A protein surface that mixes charged and oily side chains poses a double problem: a binder must cover the nonpolar groups while giving any charge it buries a partner to replace the lost water. The site considered here, on a Sel1 repeat family protein from Ponticaulis, is of this kind. Its helices and loops set arginines and aspartates beside methionine, leucine and aromatic rings.

The target sequence is: MNEAQALFETARRIAAVAESEEELTTAAGLMRQSAELGHGAAAGAFGTMVMRGQGVASDPELALRYWTQAALDGADADSAFRLGMACRDGLICTQDLAAALAWFLLARDLLHDVVLPDIDSLQYEMDEATRAEAYSLYDHLRENSEHLR

The starting design is a minibinder of 82 residues: MSKKKYKVVYVIDESNGKAYIDIEVKLEDSEDEDDWHIVYDSSNKGGLDAEEVEELVGEEENEKVLDEDEAKELIEKLRKLK

A model of the two together, with the target as the first chain:
């Protein structure tokens, strides 16, 4: 049994039935350990716990870093999608439509089934220079992805 | 036959009156029971007002299954909240 996977499964089970902040803190710690061992889904899940302040102090900048790790190193489609939304909405980070499109394109490649409408909608709102920047960023993201290069 | 199931889940943080709500989709032909993928996440807005989320989803259950039309309608409503 892979240690990272076992930690992830345990953290997920604890979080699912957690009734106290202490149980959430335990789940967050195990999720972090699994992510540190290279587990992609755990990195995404820990990033979301950090974003929401579940079992750890809320830290949007740290959450974005964990989602990035999950997407590029862990092939986590959900984290790529969350990064696309974050960049598009500009609420937890500075709005960057080129980055938003690049992350959505990566999420599509990681088999996020419903991102195509978001890609289409965003492209129709962009000028050609911004779209070109987005595809340049997307090419860069693919080159740095452990699972897509 | 590739059918999709949707699930909405929310959690309320009583300390700040926010709700964190997700909508996920599952691929029908997936062999992994846990193969749900996010299609909406209120975390990008720092959470939503809990009373508004309860009004849209229901106060009695914080998780329920939706069909595609229900999920699309809910996503549209959630995106319009401030």
């Amino acid at each position: 049994m892979n240690e990272a996977q076992a930690l992830f499964e345990t953290a997920r089970r604890i979080a699912a039935v957690a009734e106290s902040e202490e149980e959430l803190t335990t789940a967050a710690g195990l999720m972090r350990q699994s992510a540190e061992l290279g587990h992609g889904a755990a990195a995404g899940a820990f990033g979301t716990m950090v974003m929401r302040g579940q079992g750890v102090a809320s830290d949007p900048e740290l959450a974005l870093r964990y989602w990035t790790q999950a997407a590029l190193d862990g092939a986590d489609a959900d984290s790529a999608f969350r990064l696309g939304m974050a960049c598009r909405d500009g609420l937890i980070c500075t709005q960057d439509l080129a980055a938003a499109l690049a992350w959505f394109l990566l999420a599509r490649d990681l088999l996020h089934d419903v991102v195509l409408p978001d890609i289409d909608s965003l492209q129709y709102e962009m000028d050609e220079a911004t779209r070109a920047e987005a595809y340049s960023l997307y090419d860069h993201l693919r080159e740095n992805s452990e699972h897509l290069r | 036959m590739s059918k999709k199931k949707y699930k909405v889940v929310y959690v309320i943080d009583e300390s700040n009156g926010k709700a964190y709500i997700d909508i996920e989709v599952k691929l029908e032909d997936s062999e992994d029971e846990d193969d749900w993928h996010i299609v909406y996440d209120s975390s990008n807005k720092g959470g939503l007002d809990a009373e508004e989320v309860e009004e849209l989803v229901g106060e009695e259950e914080n998780e329920k299954v939706l069909d595609e039309d229900e999920a699309k309608e809910l996503i549209e409503k959630l995106r319009k909240l401030k």

All structures and changes in binding described here are computed, not measured in a laboratory.

At the start, the binder meets the target with its second and third strands, nearby loops and its second helix. Each variant is made from the best design so far, called the reference, and compared with it. A substitution is carried forward only when its variant becomes the new reference.

With I38L, the binder is expected to bind less tightly. In the reference, I38 on the third strand makes a backbone hydrogen bond to target D78 and rests against target D78, F81 and R82. The leucine variant cannot be placed on the target with confidence. Leucine has the same size and a similar hydrophobicity, so the loss may reflect shape: isoleucine branches at its beta carbon, which suits a strand and puts bulk close to the backbone.

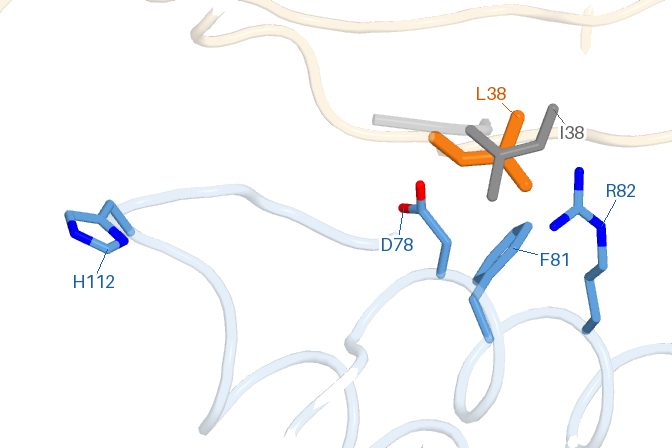
I38L is shown with the old side chain in gray, the new one in orange, and target D78, F81, R82 and H112 in blue. Here and below, any dashes link polar atoms that lie close in one sampled model; only those that persist from model to model count as bonds in the text.

The K4E variant's predicted grip on the target is no tighter or looser than before. Binder K4, on the first strand, only grazes target D113 and V114, and the glutamate just as lightly brushes V114 and V115. Tolerance of a full charge reversal suggests a position at the margin of the interface.

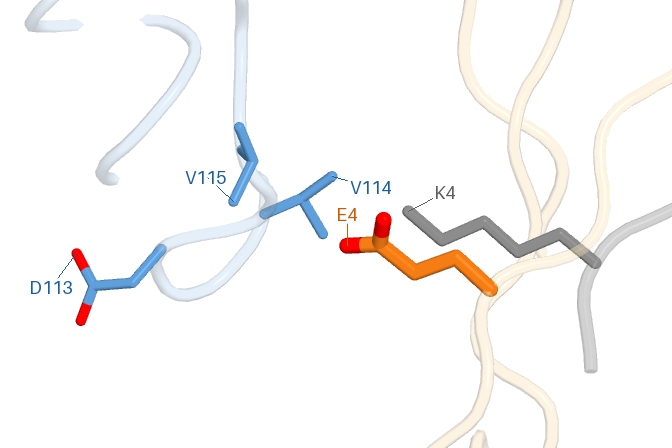
K4E is shown beside target D113, V114 and V115.

Per the model, S43F probably leaves recognition of the target intact. This loop serine hydrogen-bonds to target R52, whereas phenylalanine lies against that arginine. Binder Y20 and D22 lose their hold on R52, while binder K4, L27 and V39 gain contact with target V114, L111 and L116, respectively. The gains and losses may cancel.

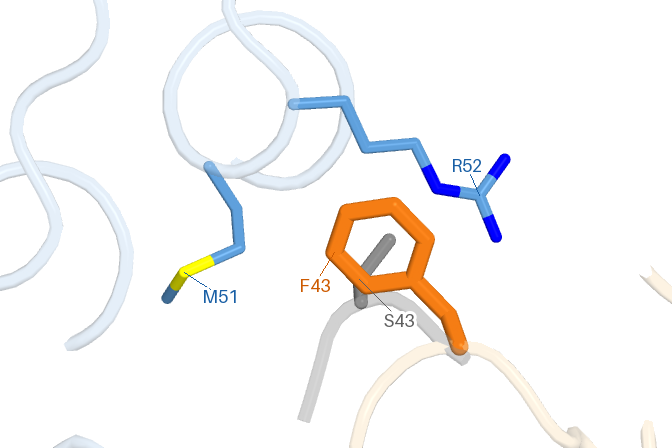
S43F is shown with target M51 and R52.

The S43Q variant is set against the reference, and its computed binding is indistinguishable. Glutamine finds no lasting partner in place of the serine's hydrogen bond, and the binder shifts. Target R52 loses its contact with binder Y20 and its salt bridges to D22 and D41, while binder K4, V39 and I75 settle against target V114, L116 and P117. An unchanged outcome can conceal a rearranged interface.

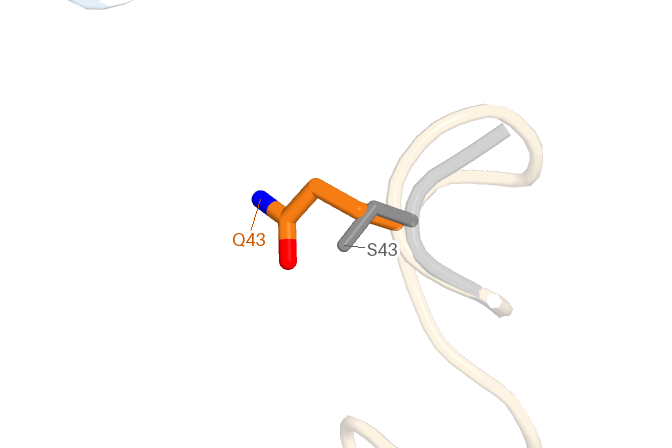
S43Q is shown with the old binder laid onto the new pose and no target residue near enough to draw.

The binder with V39I is predicted to match the reference. On the third strand, valine skims target F81 and V114, and the longer isoleucine reaches target L116. Binder K4 gains contact with target V114, but binder Y20 and D22 again let go of target R52. The added packing brings no net benefit.

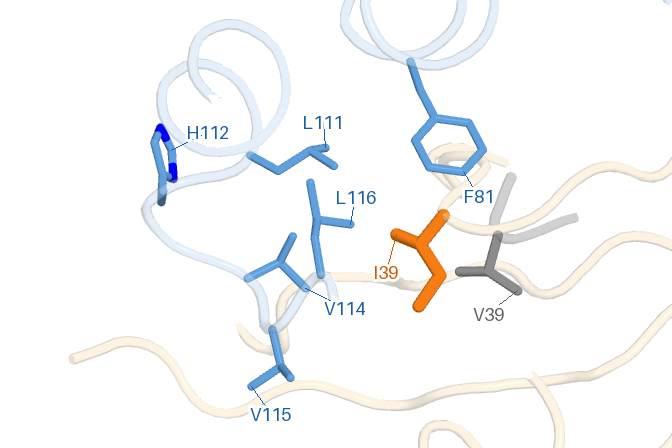
V39I is shown among target residues including F81, V114 and L116.

For the I38T variant, the computed verdict is an impaired binder. No reliable bound arrangement replaces the one in which isoleucine meets target D78, F81 and R82. Threonine keeps the beta branch but is smaller and polar. Taken with the leucine result, this suggests that the position needs both the branching and the nonpolar bulk.

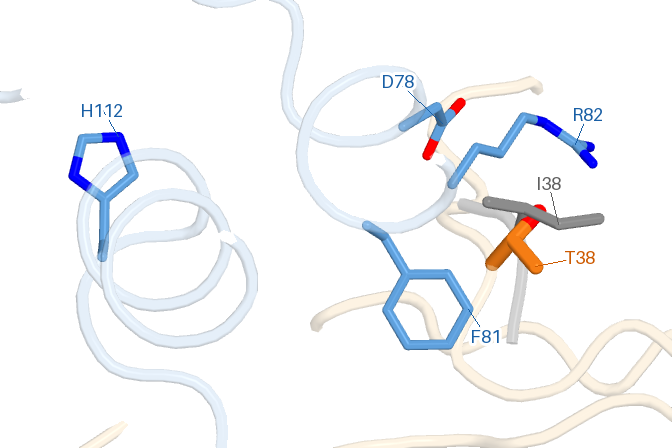
I38T is shown with target D78, F81, R82 and H112.

With Y20W, the binder is expected to bind more tightly. Both tyrosine and tryptophan at this second-strand position lie against target R52, so the partner stays the same. A plausible explanation is that the larger indole offers more surface to the arginine and a better cation–pi interaction, the attraction between a positive charge and an aromatic face. This variant becomes the reference.

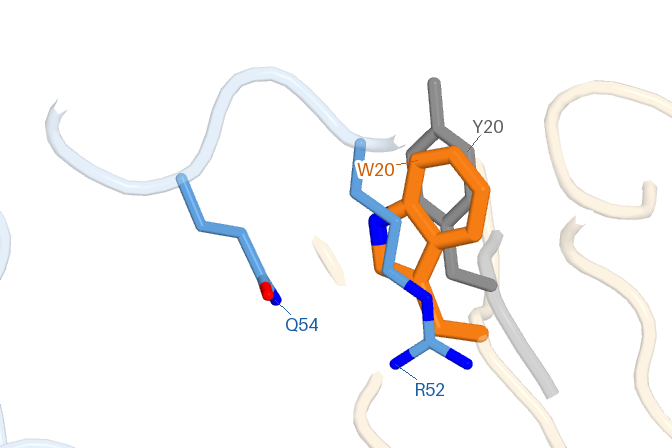
Y20W is shown beside target R52 and Q54.

The D41N variant's modelled grip is looser than before. Binder D41, on the third strand, forms salt bridges with target R52 and R82. Asparagine, similar in shape but neutral, touches target M85 instead, and the binder moves. Binder W20 and D22 lose target R52, and binder I38 no longer presses on target D78. New contacts with target L111, V114 and L116 do not compensate, which suggests that the charge helps to position the binder.

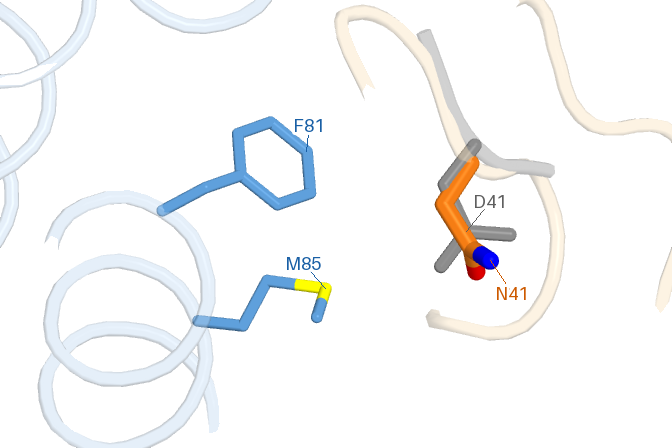
D41N is shown near target F81 and M85, with the old binder laid onto the new pose.

Per the model, L27Y probably leaves recognition unchanged. In the current reference, this second-strand leucine has no consistent target contact. Tyrosine reaches target D113, and a salt bridge appears between binder D34 and target R12. These additions seem to be worth little, perhaps because they remain exposed to water.

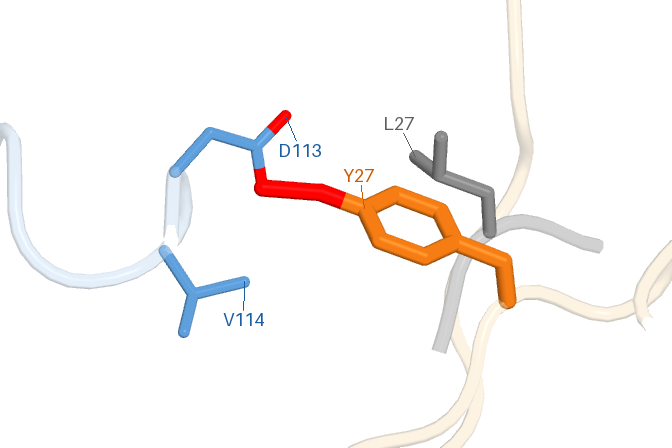
L27Y is shown with target D113 and V114.

Set against the reference, the I38W variant shows far inferior predicted binding. Isoleucine's fit against target D78, F81 and R82 gives way to a complex too uncertain to interpret. Tryptophan is much bulkier and lacks the beta branch. As with leucine and threonine, the likely lesson is that this spot selects for a particular nonpolar shape.

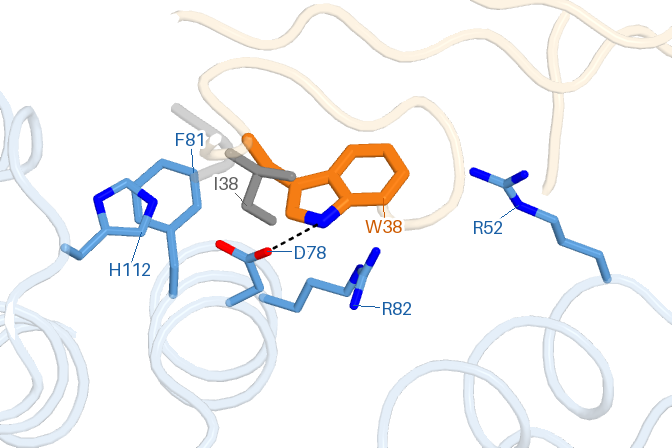
I38W is shown among target R52, D78, F81, R82 and H112.

The binder with N44I is predicted to outbind the reference by a wide margin. The loop asparagine touches target M85 and hydrogen-bonds to target D89. Isoleucine nestles among target W67, R82, M85, A86, D89 and I92. Much of this patch is nonpolar, and engaging it more fully plausibly outweighs the lost hydrogen bond. The reference now carries Y20W+N44I.

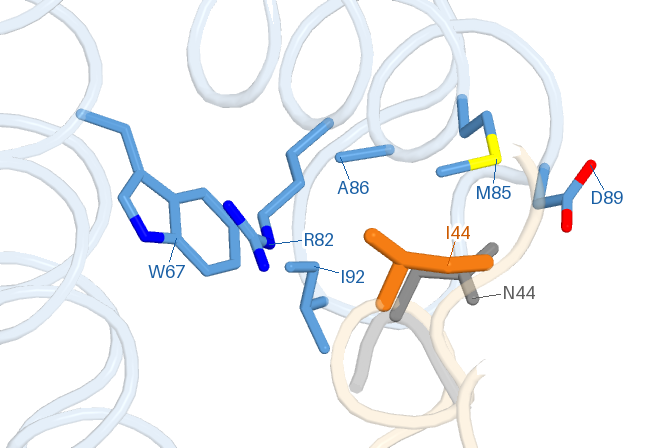
N44I is shown among target W67, R82, M85, A86, D89 and I92.

For S43L, the predicted verdict is a severely impaired binder. Leucine trades the serine's hydrogen bond to target R52 for contact with target T48, M51, R52, W67 and R82. Meanwhile R52 parts from binder W20 and loses its salt bridges to binder D22 and D41. Glutamine caused similar losses at no cost in the starting design, so these alone do not explain the result. Perhaps the binder, now seated by W20 and I44, is less able to accommodate a larger side chain here.

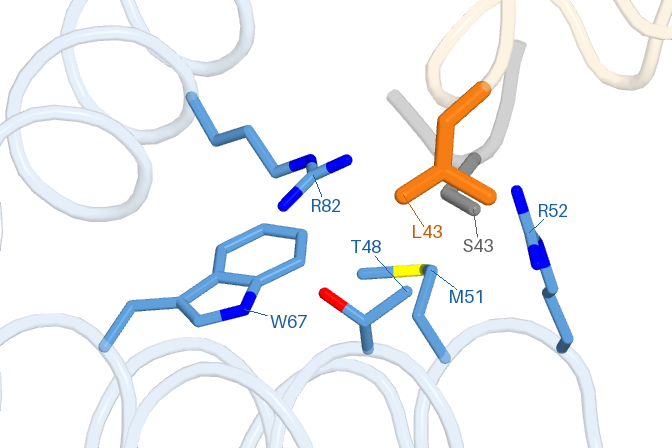
S43L is shown with target T48, M51, R52, W67 and R82.

With D41N, made this time in the Y20W+N44I reference, the binder is expected to bind far less tightly. The neutral amide cannot reproduce the aspartate's salt bridges to target R52 and R82, and no dependable placement of the binder emerges. The packing gained at binder position 44 apparently cannot stand in for this charge.

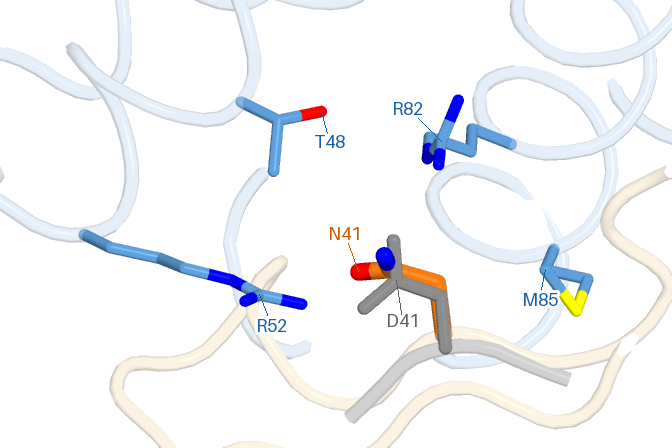
D41N is shown laid onto the earlier design's pose, with target T48, R52, R82 and M85.

The I44S variant's predicted grip is tighter than before. Serine gives up the isoleucine's contacts with target W67, D89 and I92, but keeps M85 and A86 and hydrogen-bonds to the backbone of target R82. Binder D41 now also leans on R82, and binder K45 on target D89. Hydrophobic bulk therefore seems unnecessary here. Isoleucine and serine both reach R82 and A86, which asparagine did not, and the smaller serine may let the loop sit closer. The reference becomes Y20W+N44S, relative to the start.

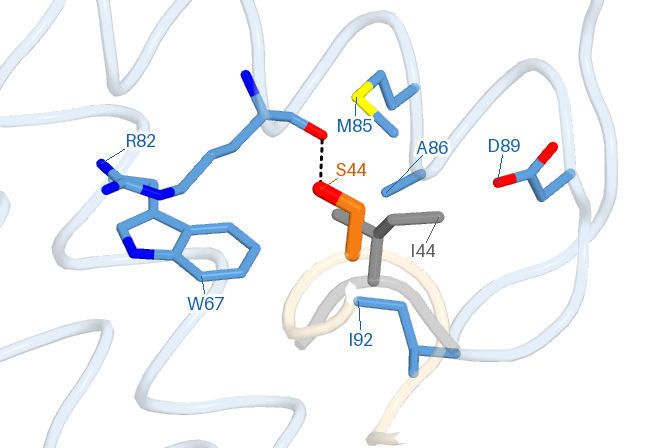
I44S is shown among target W67, R82, M85, A86, D89 and I92.

Per the model, the reversion W20Y probably impairs recognition of the target. Either ring rests on target R52, so the contacts alone do not account for the difference. The preference for tryptophan does, however, hold with either asparagine or serine at binder position 44, supporting the idea that a broader ring suits this arginine. W20 stays.

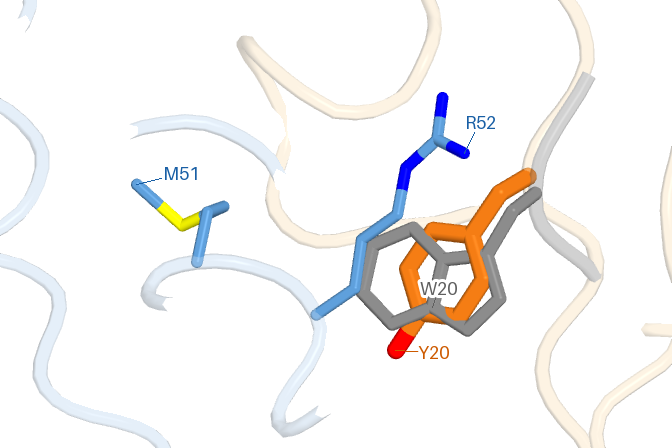
W20Y is shown beside target M51 and R52.

When the S44D variant is set against the reference, its computed binding is far inferior. Aspartate still touches target M85, but loses the hydrogen bond to the R82 backbone and the contact with A86, and places its negative charge beside target D89. Binder S43 also leaves target W67, and binder K45 leaves D89. Repulsion between the carboxylates probably unsettles the loop.

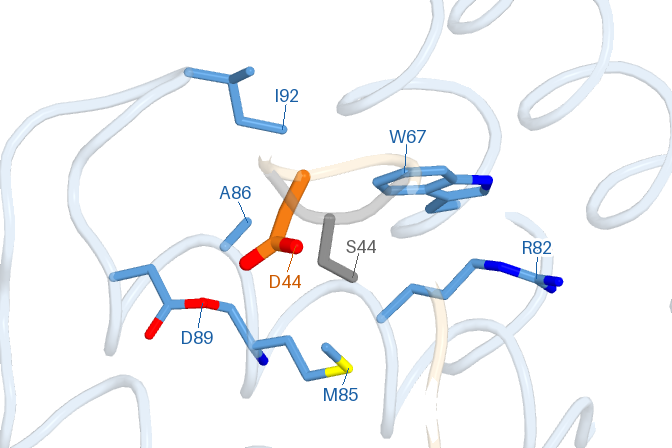
S44D is shown with target W67, R82, M85, A86, D89 and I92.

The binder with E24Y is expected to match the reference. The second-strand glutamate has no stable target partner, and tyrosine merely brushes target R82. Binder S44 turns from the target's R82 backbone and A86 to touch and hydrogen-bond with target D89. The serine thus appears able to change partners without penalty, so its advantage may not rest on one particular bond.

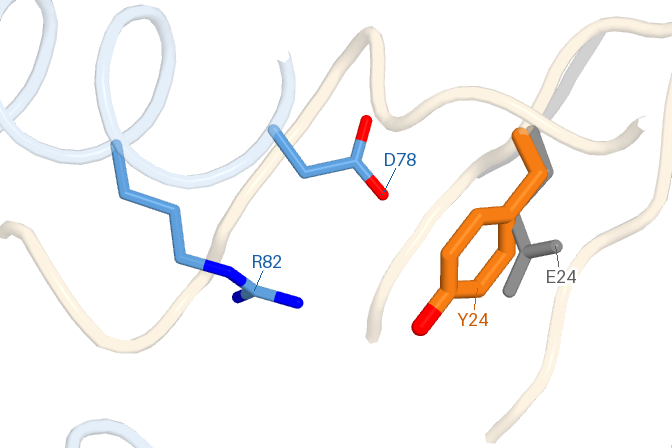
E24Y is shown near target D78 and R82.

For R79K, the modelled verdict is an equivalent binder. From the binder's second helix, either side chain forms a salt bridge with target D118 while lying near the positive charge of target R88. Lysine preserves both the attraction and the repulsion, so arginine's particular geometry seems dispensable.

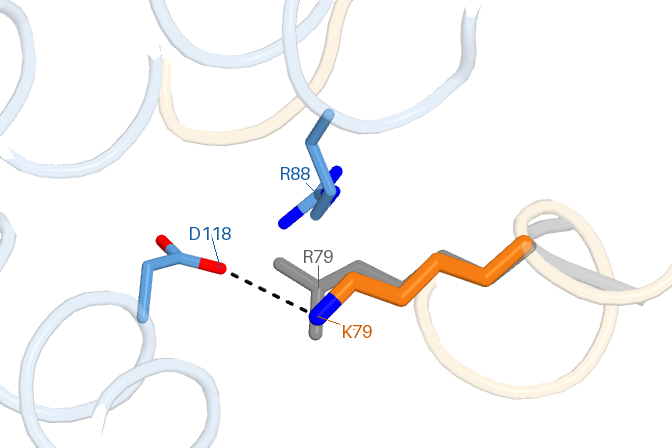
R79K is shown with target R88 and D118.

With Y10L, the binder is expected to bind just as tightly. Neither side chain at this first-strand position makes sustained contact with the target, which is consistent with the lack of effect.

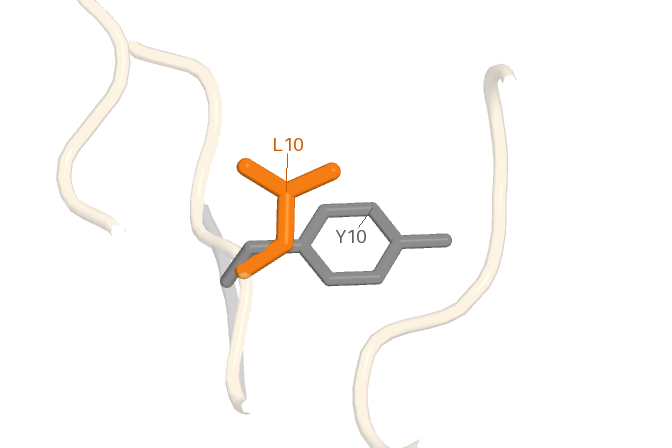
Y10L is shown with no target residue close enough to draw.

The best design overall is Y20W+N44S. It is predicted to bind far better than the starting design, and its interface is modelled with confidence.

Its sequence is: MSKKKYKVVYVIDESNGKAWIDIEVKLEDSEDEDDWHIVYDSSSKGGLDAEEVEELVGEEENEKVLDEDEAKELIEKLRKLK

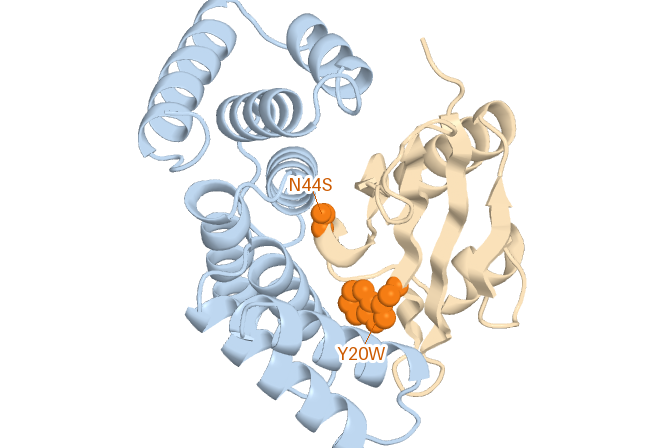
The whole final complex is shown with the target in pale blue, the binder in pale orange, and the Y20W and N44S side chains as orange spheres.

The predictions favor a binder organized around target R52 and R82 and the neighboring helical surface. Binder position 41 calls for a negative charge, with aspartate bridging these arginines. Position 38 prefers isoleucine, whose backbone bonds to target D78 and whose side chain fits against D78 and F81. At position 20, tryptophan is favored over tyrosine against target R52.

In the binder's loop, serine is the most favored residue tried at position 44, where it lies against target M85 and A86 and can form a hydrogen bond; isoleucine comes next. Serine also suits position 43, bonding to target R52 and touching W67. Around this core, binder H37 meets target L111, Y40 meets target M85, and K45 meets target D89 and L91, although no substitution tests these. Either arginine or lysine at binder position 79 pairs with target D118.

The predictions argue against neutralizing binder D41, replacing I38 with leucine, threonine or tryptophan, placing an acid at position 44 beside target D89, or putting leucine at position 43 alongside W20 and I44. The substitutions tried at binder positions 4, 10, 24, 27 and 39 make little difference. Predicted binding appears to depend more on matching charge and shape at the center of this site than on adding contacts around it.